Engineer: The target is AF_1724, an uncharacterized protein from Archaeoglobus fulgidus, and the site is a mostly helical surface with adjoining loops.

Target sequence: MEEKFRNCILGLAVGDALGMPVEGLSIENIRQLYGEVRDFLPSPYGDLNAGEWTDDTEQMVVLAESILETVYFDPENFAERLKRWFLETNSRRIGPSSTKAISNLMRGVHWTRAGVFSDTCGAAMRVAPIGLVYHFSLNLVERYAEISARVTHTGTAAIGGAVAVAVAIACNVLDFSDEEMLEEVLRRVEAYDNLLAEKIRYANEISDRDVEYAVEKLGNSISSLDVVPMAFYSYFAGKDFEESLIKAVNAGGDADSIAAICGAIKGAKGFAIPERWLEGLKDREFLEELATKLYELHMRIVKLT

Starting nanobody: QVQLQESGGGLVQAGGSLRLSCAASGFTFSEDAMGWYRQAPGKEREFVAAITSGGDTYYADSVKGRFTISRDNAKNTVYLQMNSLKPEDTAVYYCAAMYTEGYRYTEYWGQGTQVTVSS

This is the structural model for those sequences.
Amino acid sequence: MEEKFRNCILGLAVGDALGMPVEGLSIENIRQLYGEVRDFLPSPYGDLNAGEWTDDTEQMVVLAESILETVYFDPENFAERLKRWFLETNSRRIGPSSTKAISNLMRGVHWTRAGVFSDTCGAAMRVAPIGLVYHFSLNLVERYAEISARVTHTGTAAIGGAVAVAVAIACNVLDFSDEEMLEEVLRRVEAYDNLLAEKIRYANEISDRDVEYAVEKLGNSISSLDVVPMAFYSYFAGKDFEESLIKAVNAGGDADSIAAICGAIKGAKGFAIPERWLEGLKDREFLEELATKLYELHMRIVKLT
Amino acid sequence: QVQLQESGGGLVQAGGSLRLSCAASGFTFSEDAMGWYRQAPGKEREFVAAITSGGDTYYADSVKGRFTISRDNAKNTVYLQMNSLKPEDTAVYYCAAMYTEGYRYTEYWGQGTQVTVSS
């Protein structure tokens, strides 16, 4: 169990760092510049070094630290920590919907009203700690994932995307088969957004097709309607962690979020992360310690109930 | 366009005080958060203090209890009162506005004012 927590957190960060250099590029642009991305690269914009991650991992850490403090998910605590993170971060890669929602919080808007009507993937990309800590109850995982998304996003695909990712992680920690996990994800997501549920189902159906076909059918924009299905496609299409992450990164578009989510879901299943990626990852020891703290919190909660 | 002008920097002895000011124009000052950041030579810019439009204040742990941020909406000015200054407070101090228009977020920075704390 603890290894699954570790690989989920590290897998998210590895995916983020792998996708970071190619964010916004098409598949064709990636082929022309790099051929196939298989390892960490520095940002072409000079803002980040190889193995450094972005707001995806940073916001996941914010959510993790919030629940480590409060034990149960507290949206007021999470909103307060997002404001502090936004003020203190040096990241220039914060998504537009998250930026607007946090700006509303900073203007004194209560968290129940600060979220923006948007389907961007910012809620799904950070939700992994909820799926890990509360995996003992899929209903609680769903509830907390929904509420955590609403702090910044009110779009149905954004909320459904956060639920999909959190539930998939929880199912994988519980050793569900891919079929059982997908069934649980689809049943819950369709209550939020039917199109998202259909695209996730289709991601599984086309898992034998190449990445170019998948991007054509599912998309690679910053929308949860694209990112979440592409992350599920990459999860199903790869035989191991490495194959899944290479497919996710080389999808282009919002590649860091596609790969971060894929890496989280794949890591939660217990797939081993290539050591070369762990050796190059920024703040590996911090992330490992974070995963251990989340595991210890989970164990403390289940002993009390 | 957003314009920010910092003033009040200078040389001060350890334990002394300075008050920084930032005059702002080109946006609705009373509706946006304002902040102070600093950058020492060879280091990354770091957060110092922020004040929201609602008047809530935030401080870096390194300055909490010593620095006070405030705003005067009538003068479109944000202040940083710095007390009990230490040599490690030596940096260029930047005023920042956290301006939003629709979904677009933009940070605007002043030119900075040097604060030097001698031991």
């Amino acid at each position: 169990m603890e290894e699954k927590f570790r690989n989920c957190i590290l897998g998210l960060a590895v995916g983020d760092a792998l996708g970071m250099p190619v964010e916004g590029l098409s598949i064709e642009n990636i082929r022309q510049l790099y051929g196939e991305v298989r390892d960490f690269l520095p940002s072409p914009y000079g803002d980040l070094n190889a193995g450094e991650w972005t707001d995806d991992t940073e916001q996941m850490v914010v959510l993790a630290e919030s629940i480590l403090e409060t034990v149960y998910f507290d949206p007021e605590n999470f909103a307060e920590r997002l404001k502090r993170w936004f003020l203190e971060t040096n990241s220039r890669r914060i998504g537009p919907s998250s930026t607007k929602a946090i700006s509303n919080l900073m203007r004194g808007v209560h968290w129940t009203r600060a979220g923006v009507f948007s389907d961007t993937c910012g809620a799904a990309m950070r939700v992994a700690p909820i799926g890990l800590v509360y995996h003992f109850s899929l209903n609680l995982v769903e509830r907390y994932a929904e509420i955590s998304a609403r702090v910044t996003h009110t779009g149905t695909a954004a909320i459904g995307g956060a639920v999909a990712v959190a539930v998939a992680i929880a199912c994988n920690v519980l050793d569900f088969s891919d079929e059982e996990m997908l069934e649980e994800v689809l049943r819950r997501v369709e209550a939020y957004d039917n199109l998202l549920a259909e695209k996730i189902r289709y991601a599984n159906e086309i898992s034998d097709r190449d990445v170019e076909y998948a991007v054509e059918k599912l998309g690679n924009s910053i929308s949860s309607l694209d990112v979440v299905p592409m992350a599920f496609y990459s999860y199903f299409a790869g035989k191991d962690f490495e194959e899944s992450l290479i497919k996710a990164v080389n999808a282009g578009g919002d590649a860091d979020s596609i790969a971060a989510i894929c890496g989280a879901i794949k890591g939660a299943k217990g797939f081993a992360i290539p050591e070369r990626w762990l050796e190059g990852l920024k703040d590996r020891e911090f992330l490992e310690e974070l995963a251990t703290k989340l595991y210890e919190l989970h164990m403390r909660i289940v002993k009390l109930t | 366009q957003v314009q920010l002008q910092e003033s009040g920097g200078g040389l001060v002895q350890a334990g002394g005080s300075l008050r920084l000011s930032c005059a702002a124009s080109g946006f609705t000052f009373s509706e946006d958060a304002m902040g102070w950041y600093r950058q020492a030579p060879g280091k990354e810019r770091e957060f110092v203090a922020a004040i929201t439009s609602g008047g809530d204040t935030y401080y870096a742990d390194s300055v909490k209890g010593r620095f006070t941020i405030s705003r005067d909406n009538a003068k479109n000015t944000v202040y940083l009162q710095m007390n009990s200054l230490k040599p490690e407070d030596t940096a260029v101090y930047y005023c920042a506005a956290m301006y939003t228009e629709g979904y677009r977020y933009t940070e605007y920075w002043g030119q900075g004012t040097q604060v030097t704390v001698s031991s």

Analyst: Every complex here is a computed model, and every outcome is a prediction rather than a measurement. Numbering runs sequentially along each chain, with no antibody scheme. Each trial is compared with the baseline, the best design so far. At first that is the starting nanobody, which has no reliable placement on the target.

Engineer: What does E31→S in CDR1 do?

Analyst: It is predicted to bind far better and becomes the baseline. The nanobody now takes a well-defined position, yet its S31 makes no lasting target contact. The gain may come from removing glutamate's bulk or negative charge, though the contacts cannot establish that.

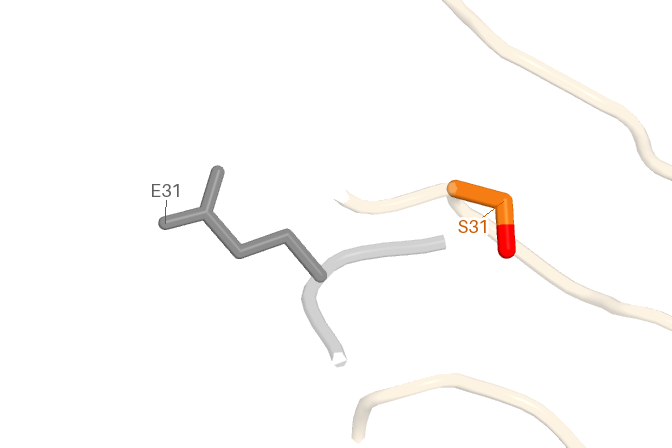
E31→S with the old binder laid onto the new pose, the old side chain gray and the new orange; target residues, blue in close-ups, are too distant to appear. These views use one predicted model apiece and draw its polar contacts as dashes; the text follows the consensus of the predictions, so the two can differ.

Engineer: And M98→F in CDR3?

Analyst: That comes out behind in the prediction, so methionine stays. Both side chains rest against target L87. Elsewhere, binder Y105 gains a hydrogen bond to target R92, but binder D61 loses its salt bridge to target R84. The rigid ring may shift the interface where flexible methionine can adapt.

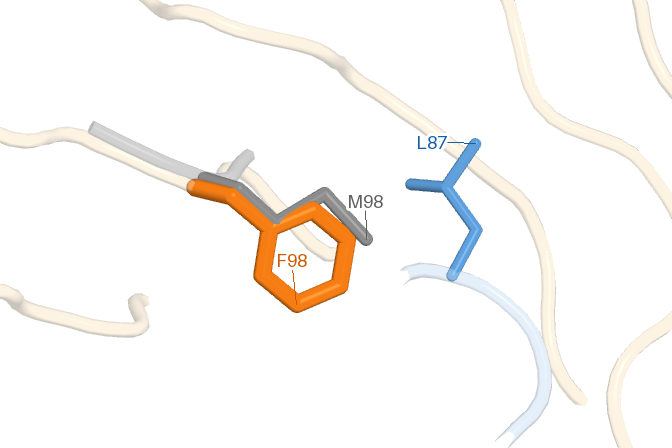
M98→F beside target L87.

Engineer: How does S53→M in CDR2 fare?

Analyst: It is predicted to bind about the same and is not kept. Serine only grazes target M106 and R107, whereas methionine lies against R107 and its backbone hydrogen-bonds to that of M106. Binder Y58 loses its packing against target E80, which might offset the additions.

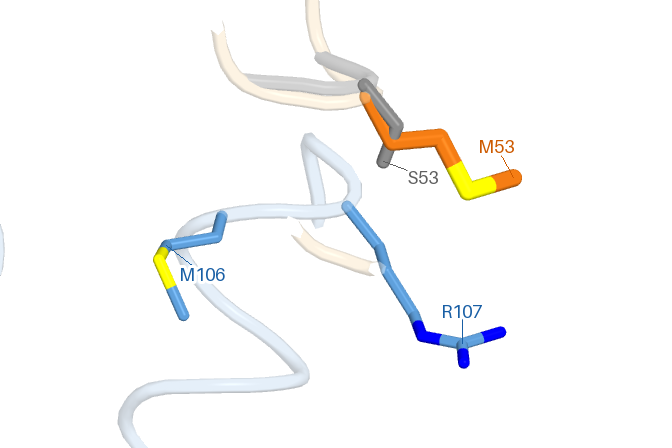
S53→M with target M106 and R107.

Engineer: What about R104→T in CDR3?

Analyst: The prediction is level, and the baseline stands. Neither residue holds a contact with the target. The neighbouring binder Y103 comes away from target S97 at no evident cost.

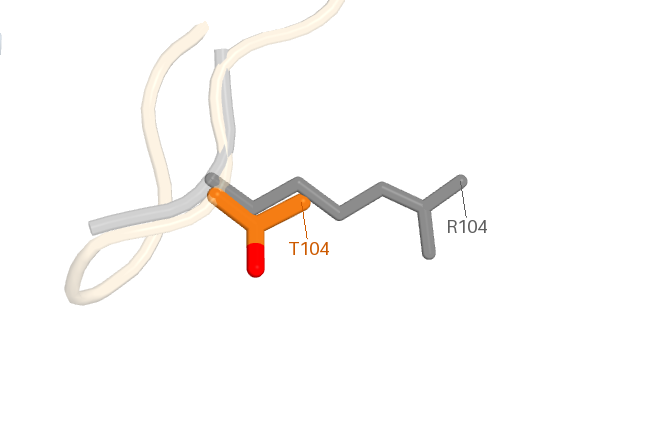
R104→T, with no target residue near enough to draw.

Engineer: What happens with S30→D in CDR1?

Analyst: Predicted binding is essentially unchanged, so the baseline stays. Serine brushes target R107, while aspartate makes a backbone hydrogen bond and a salt bridge with it. Binder Y58 again loses its packing against target E80. A surface charge pair may add little because both partners must shed water to meet.

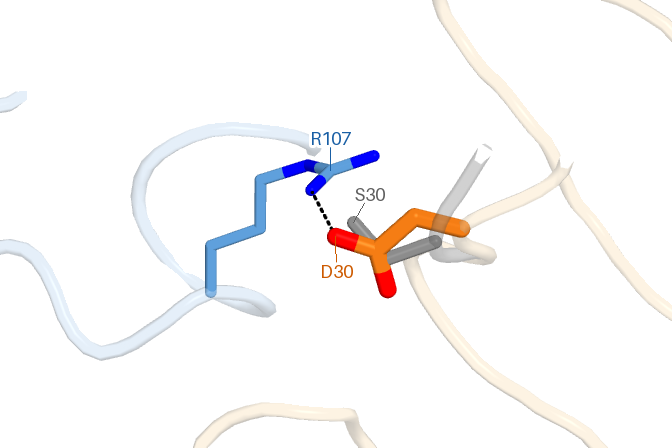
S30→D beside target R107.

Engineer: And the combination S30→D/Y105→F?

Analyst: It comes out slightly ahead in the prediction, and both substitutions enter the baseline. Binder D30 makes the backbone hydrogen bond to target R107, here without the salt bridge. In CDR3, F105 keeps tyrosine's contacts with target F86 and T99 and adds R92. Binder M98 reaches target F86, while binder Y58 loses its packing against target E80. Since S30→D alone is neutral, dropping the tyrosine hydroxyl may help a little in this setting.

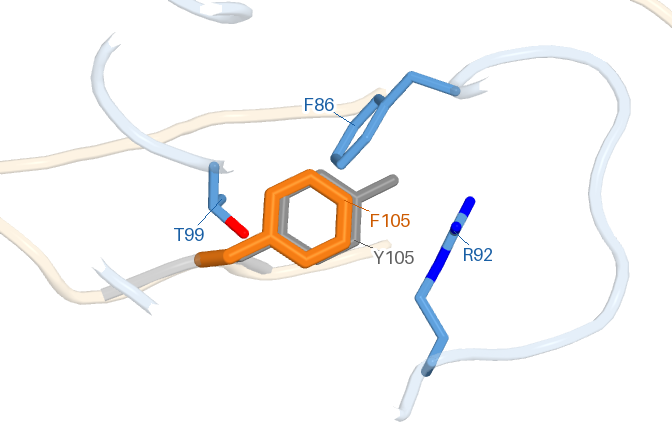
Y105→F among target F86, R92 and T99.

Engineer: What comes of G54→Q/D56→E/Y58→D in CDR2?

Analyst: That design is predicted to bind far worse, loses its reliable placement and is set aside. In the baseline, binder G54 shares a backbone hydrogen bond with target M106, and binder D56 forms a salt bridge with target K83, close to the like-charged target E80. Binder Y58 hydrogen-bonds to target E80 and K83 and lies against K83, R84 and L87. Trading that ring for another negative charge near E80 could be costly, as could losing glycine's backbone freedom, but the trial cannot separate the substitutions.

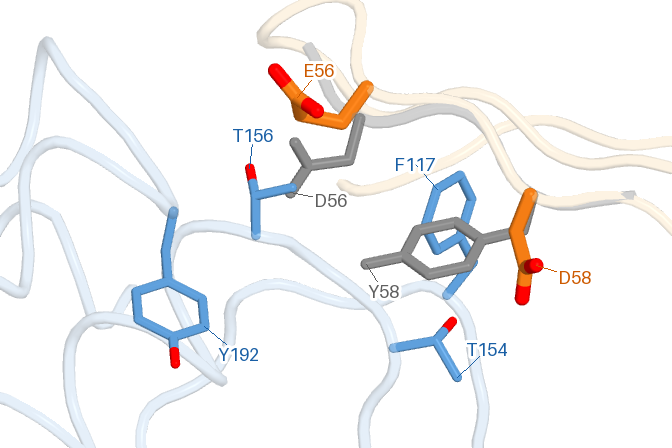
Y58→D and D56→E, with the old binder laid onto the new pose and target F117, T154, T156 and Y192 drawn.

Engineer: How about D32→L/S53→E, across CDR1 and CDR2?

Analyst: The pair is predicted to bind worse and is dropped. Binder D32 hydrogen-bonds to target S103, sits against S103 and M106, and forms a salt bridge with R107. Leucine touches all three but makes neither polar interaction. Binder E53, where serine made only glancing contact, now leans on target R107 and pairs with its charge.

Elsewhere, binder D30 loses its bond to target R107, and binder M98 leaves target F86. Binder Y58 regains packing against target E80, and binder R45 hydrogen-bonds to target N90 while nearing the like-charged R92. The relocated salt bridge apparently does not replace what D32 supplies, though either substitution could contribute.

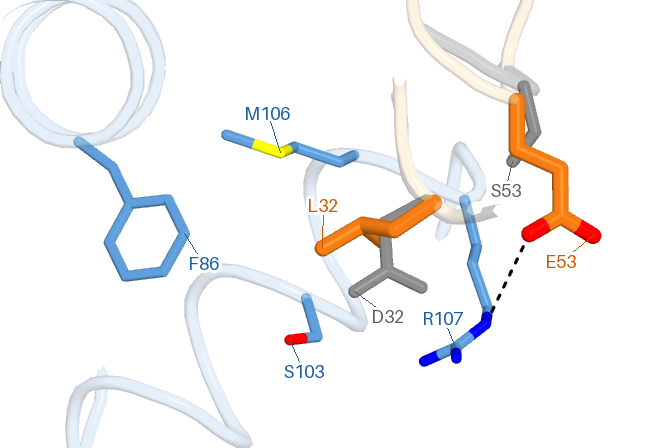
D32→L/S53→E with target F86, S103, M106 and R107.

Engineer: What does T28→I/F29→S/F105→Y give?

Analyst: It is predicted to bind better and becomes the baseline. Binder positions 28 and 29 in CDR1 have no persistent target contact before or after. The restored Y105 keeps target F86 and T99 but gives up R92. Packing also disappears between binder M98 and target F86, and between binder E107 and target R92. These contacts do not explain the gain. A change in CDR1 shape is one possibility, and phenylalanine at 105 is evidently dispensable.

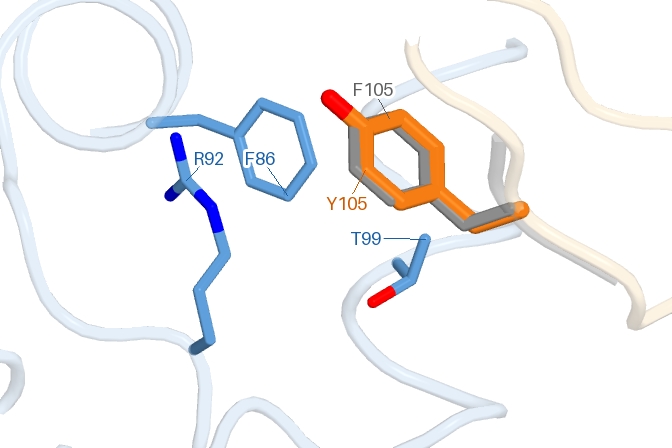
F105→Y with target F86, R92 and T99.

Engineer: And F27→Y/R104→T?

Analyst: It comes out even in the prediction, so neither substitution is kept. Neither binder position engages the target steadily, with old or new side chains. Binder R45 gains a backbone hydrogen bond to target N90 without apparent benefit.

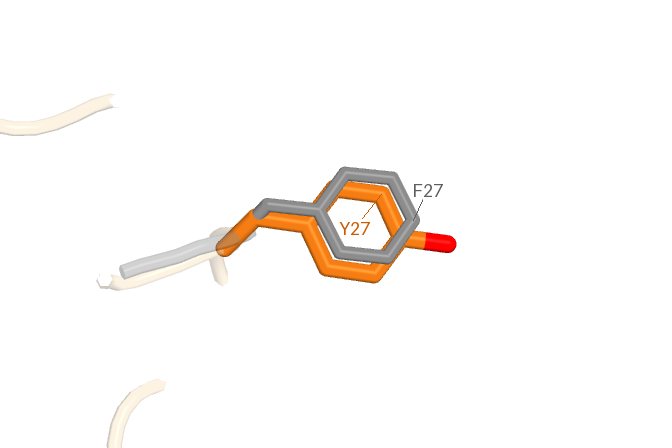
F27→Y, with no target residue within drawing range.

Engineer: How does F27→Y/D30→E compare?

Analyst: It is predicted to bind about as well as the baseline, which stays. Binder residue 27 still has no steady contact, and E30 keeps the hydrogen bond to target R107, plausibly because a backbone bond depends little on side-chain length. Binder K64 approaches the like-charged target R84, and binder E107 settles against target R92.

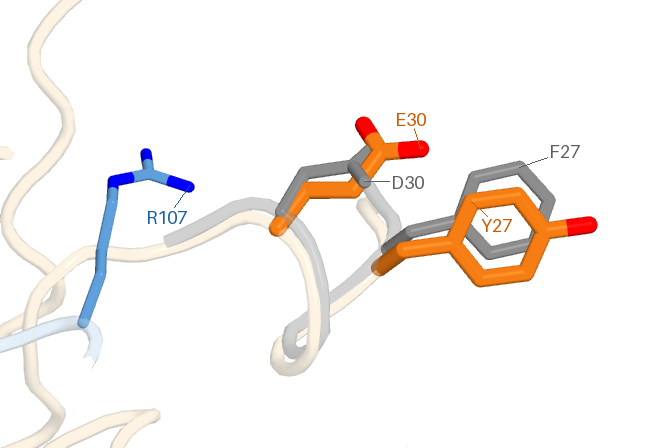
D30→E and F27→Y, with target R107.

Engineer: What about T52→V/G54→L/Y58→N in CDR2?

Analyst: That comes out far behind in the prediction, with no dependable placement, and is rejected. In the baseline, binder T52 rests against target M106 and hydrogen-bonds to its backbone. Valine is similar in shape but lacks the hydroxyl. Leucine may constrain the backbone through which binder G54 bonds to the same M106, and asparagine is probably too small to span target E80, K83, R84 and L87 as binder Y58 does. Both trials that replace G54 and Y58 lose the pose, which points to those positions without isolating either.

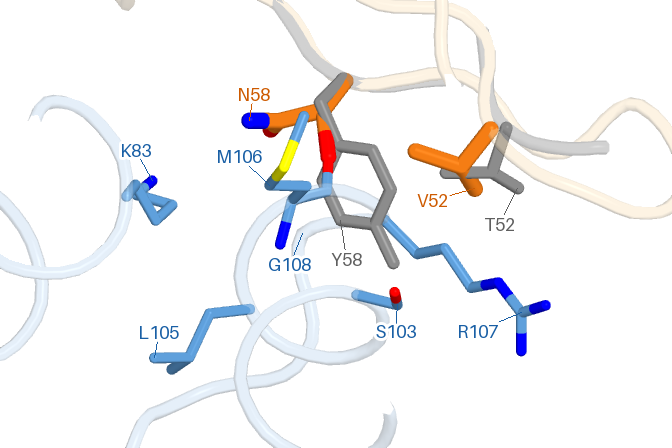
Y58→N and T52→V, with the old binder laid onto the new pose and target K83, S103, L105, M106, R107 and G108 drawn.

Engineer: What is the result for F27→Y/S29→D/R104→T?

Analyst: Predicted binding hardly moves, and the baseline is retained. None of these binder positions holds a target contact before or after, which may be why the shift toward negative charge is tolerated.

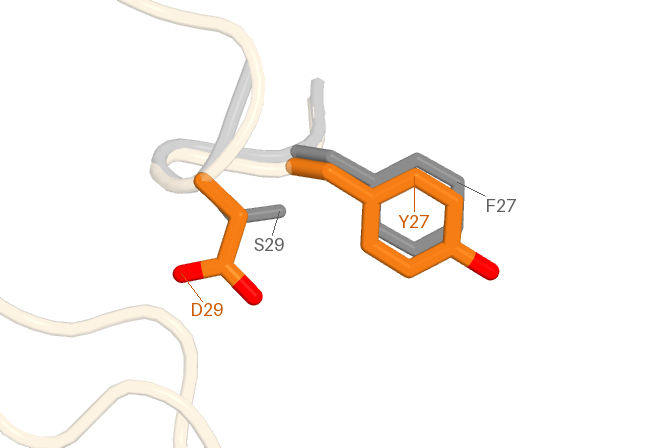
S29→D and F27→Y, with no target residue close enough to show.

Engineer: And F27→Y/R104→E?

Analyst: The prediction is level again, so it is not adopted. Both binder positions remain without lasting contacts, and even reversing the charge at 104 appears tolerated. Binder E107 gains packing against target R92, to no clear effect.

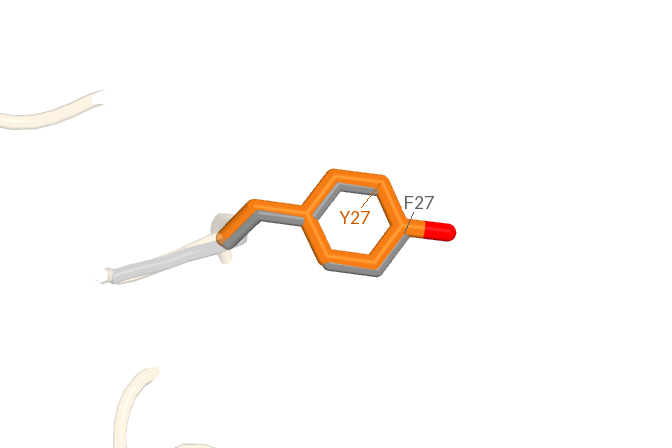
F27→Y, with no target residue nearby to draw.

Engineer: Which design is best overall?

Analyst: The one carrying T28→I/F29→S/S30→D/E31→S, with position 105 back at its original tyrosine. It is predicted to bind far better than the start, with a confidently modelled interface.

Final sequence: QVQLQESGGGLVQAGGSLRLSCAASGFISDSDAMGWYRQAPGKEREFVAAITSGGDTYYADSVKGRFTISRDNAKNTVYLQMNSLKPEDTAVYYCAAMYTEGYRYTEYWGQGTQVTVSS

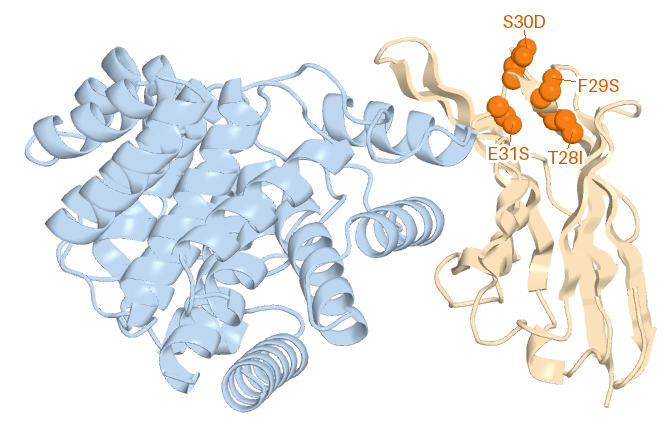
The whole final complex, with the target pale blue, the binder pale orange and side chains that differ from the start as orange spheres.

Engineer: So what does this target want from a binder?

Analyst: The predictions favor acidic side chains facing its basic ones: binder D32 with target R107, D56 with target K83, D61 with target R84, and E107 with target R92. Aromatic and nonpolar groups cover the surface between them. Binder F47, A50, Y58 and M98 surround target L87, binder Y103 meets target P96, S97 and K100, and either tyrosine or phenylalanine at binder 105 covers target F86 and T99. Binder T52 and G54 hold the backbone of target M106. Several of these positions are never varied, so their roles rest on the modelled contacts alone.

In the binder, the predictions favor serine over glutamate at 31 and methionine over phenylalanine at 98. Isoleucine at 28 and serine at 29 are favored as part of a combination, while 27 and 104 tolerate the substitutions tried. Extra contacts alone are a poor guide to predicted binding. The changes to avoid are combinations that strip the polar groups from D32 or T52, enlarge G54, or remove the ring of Y58.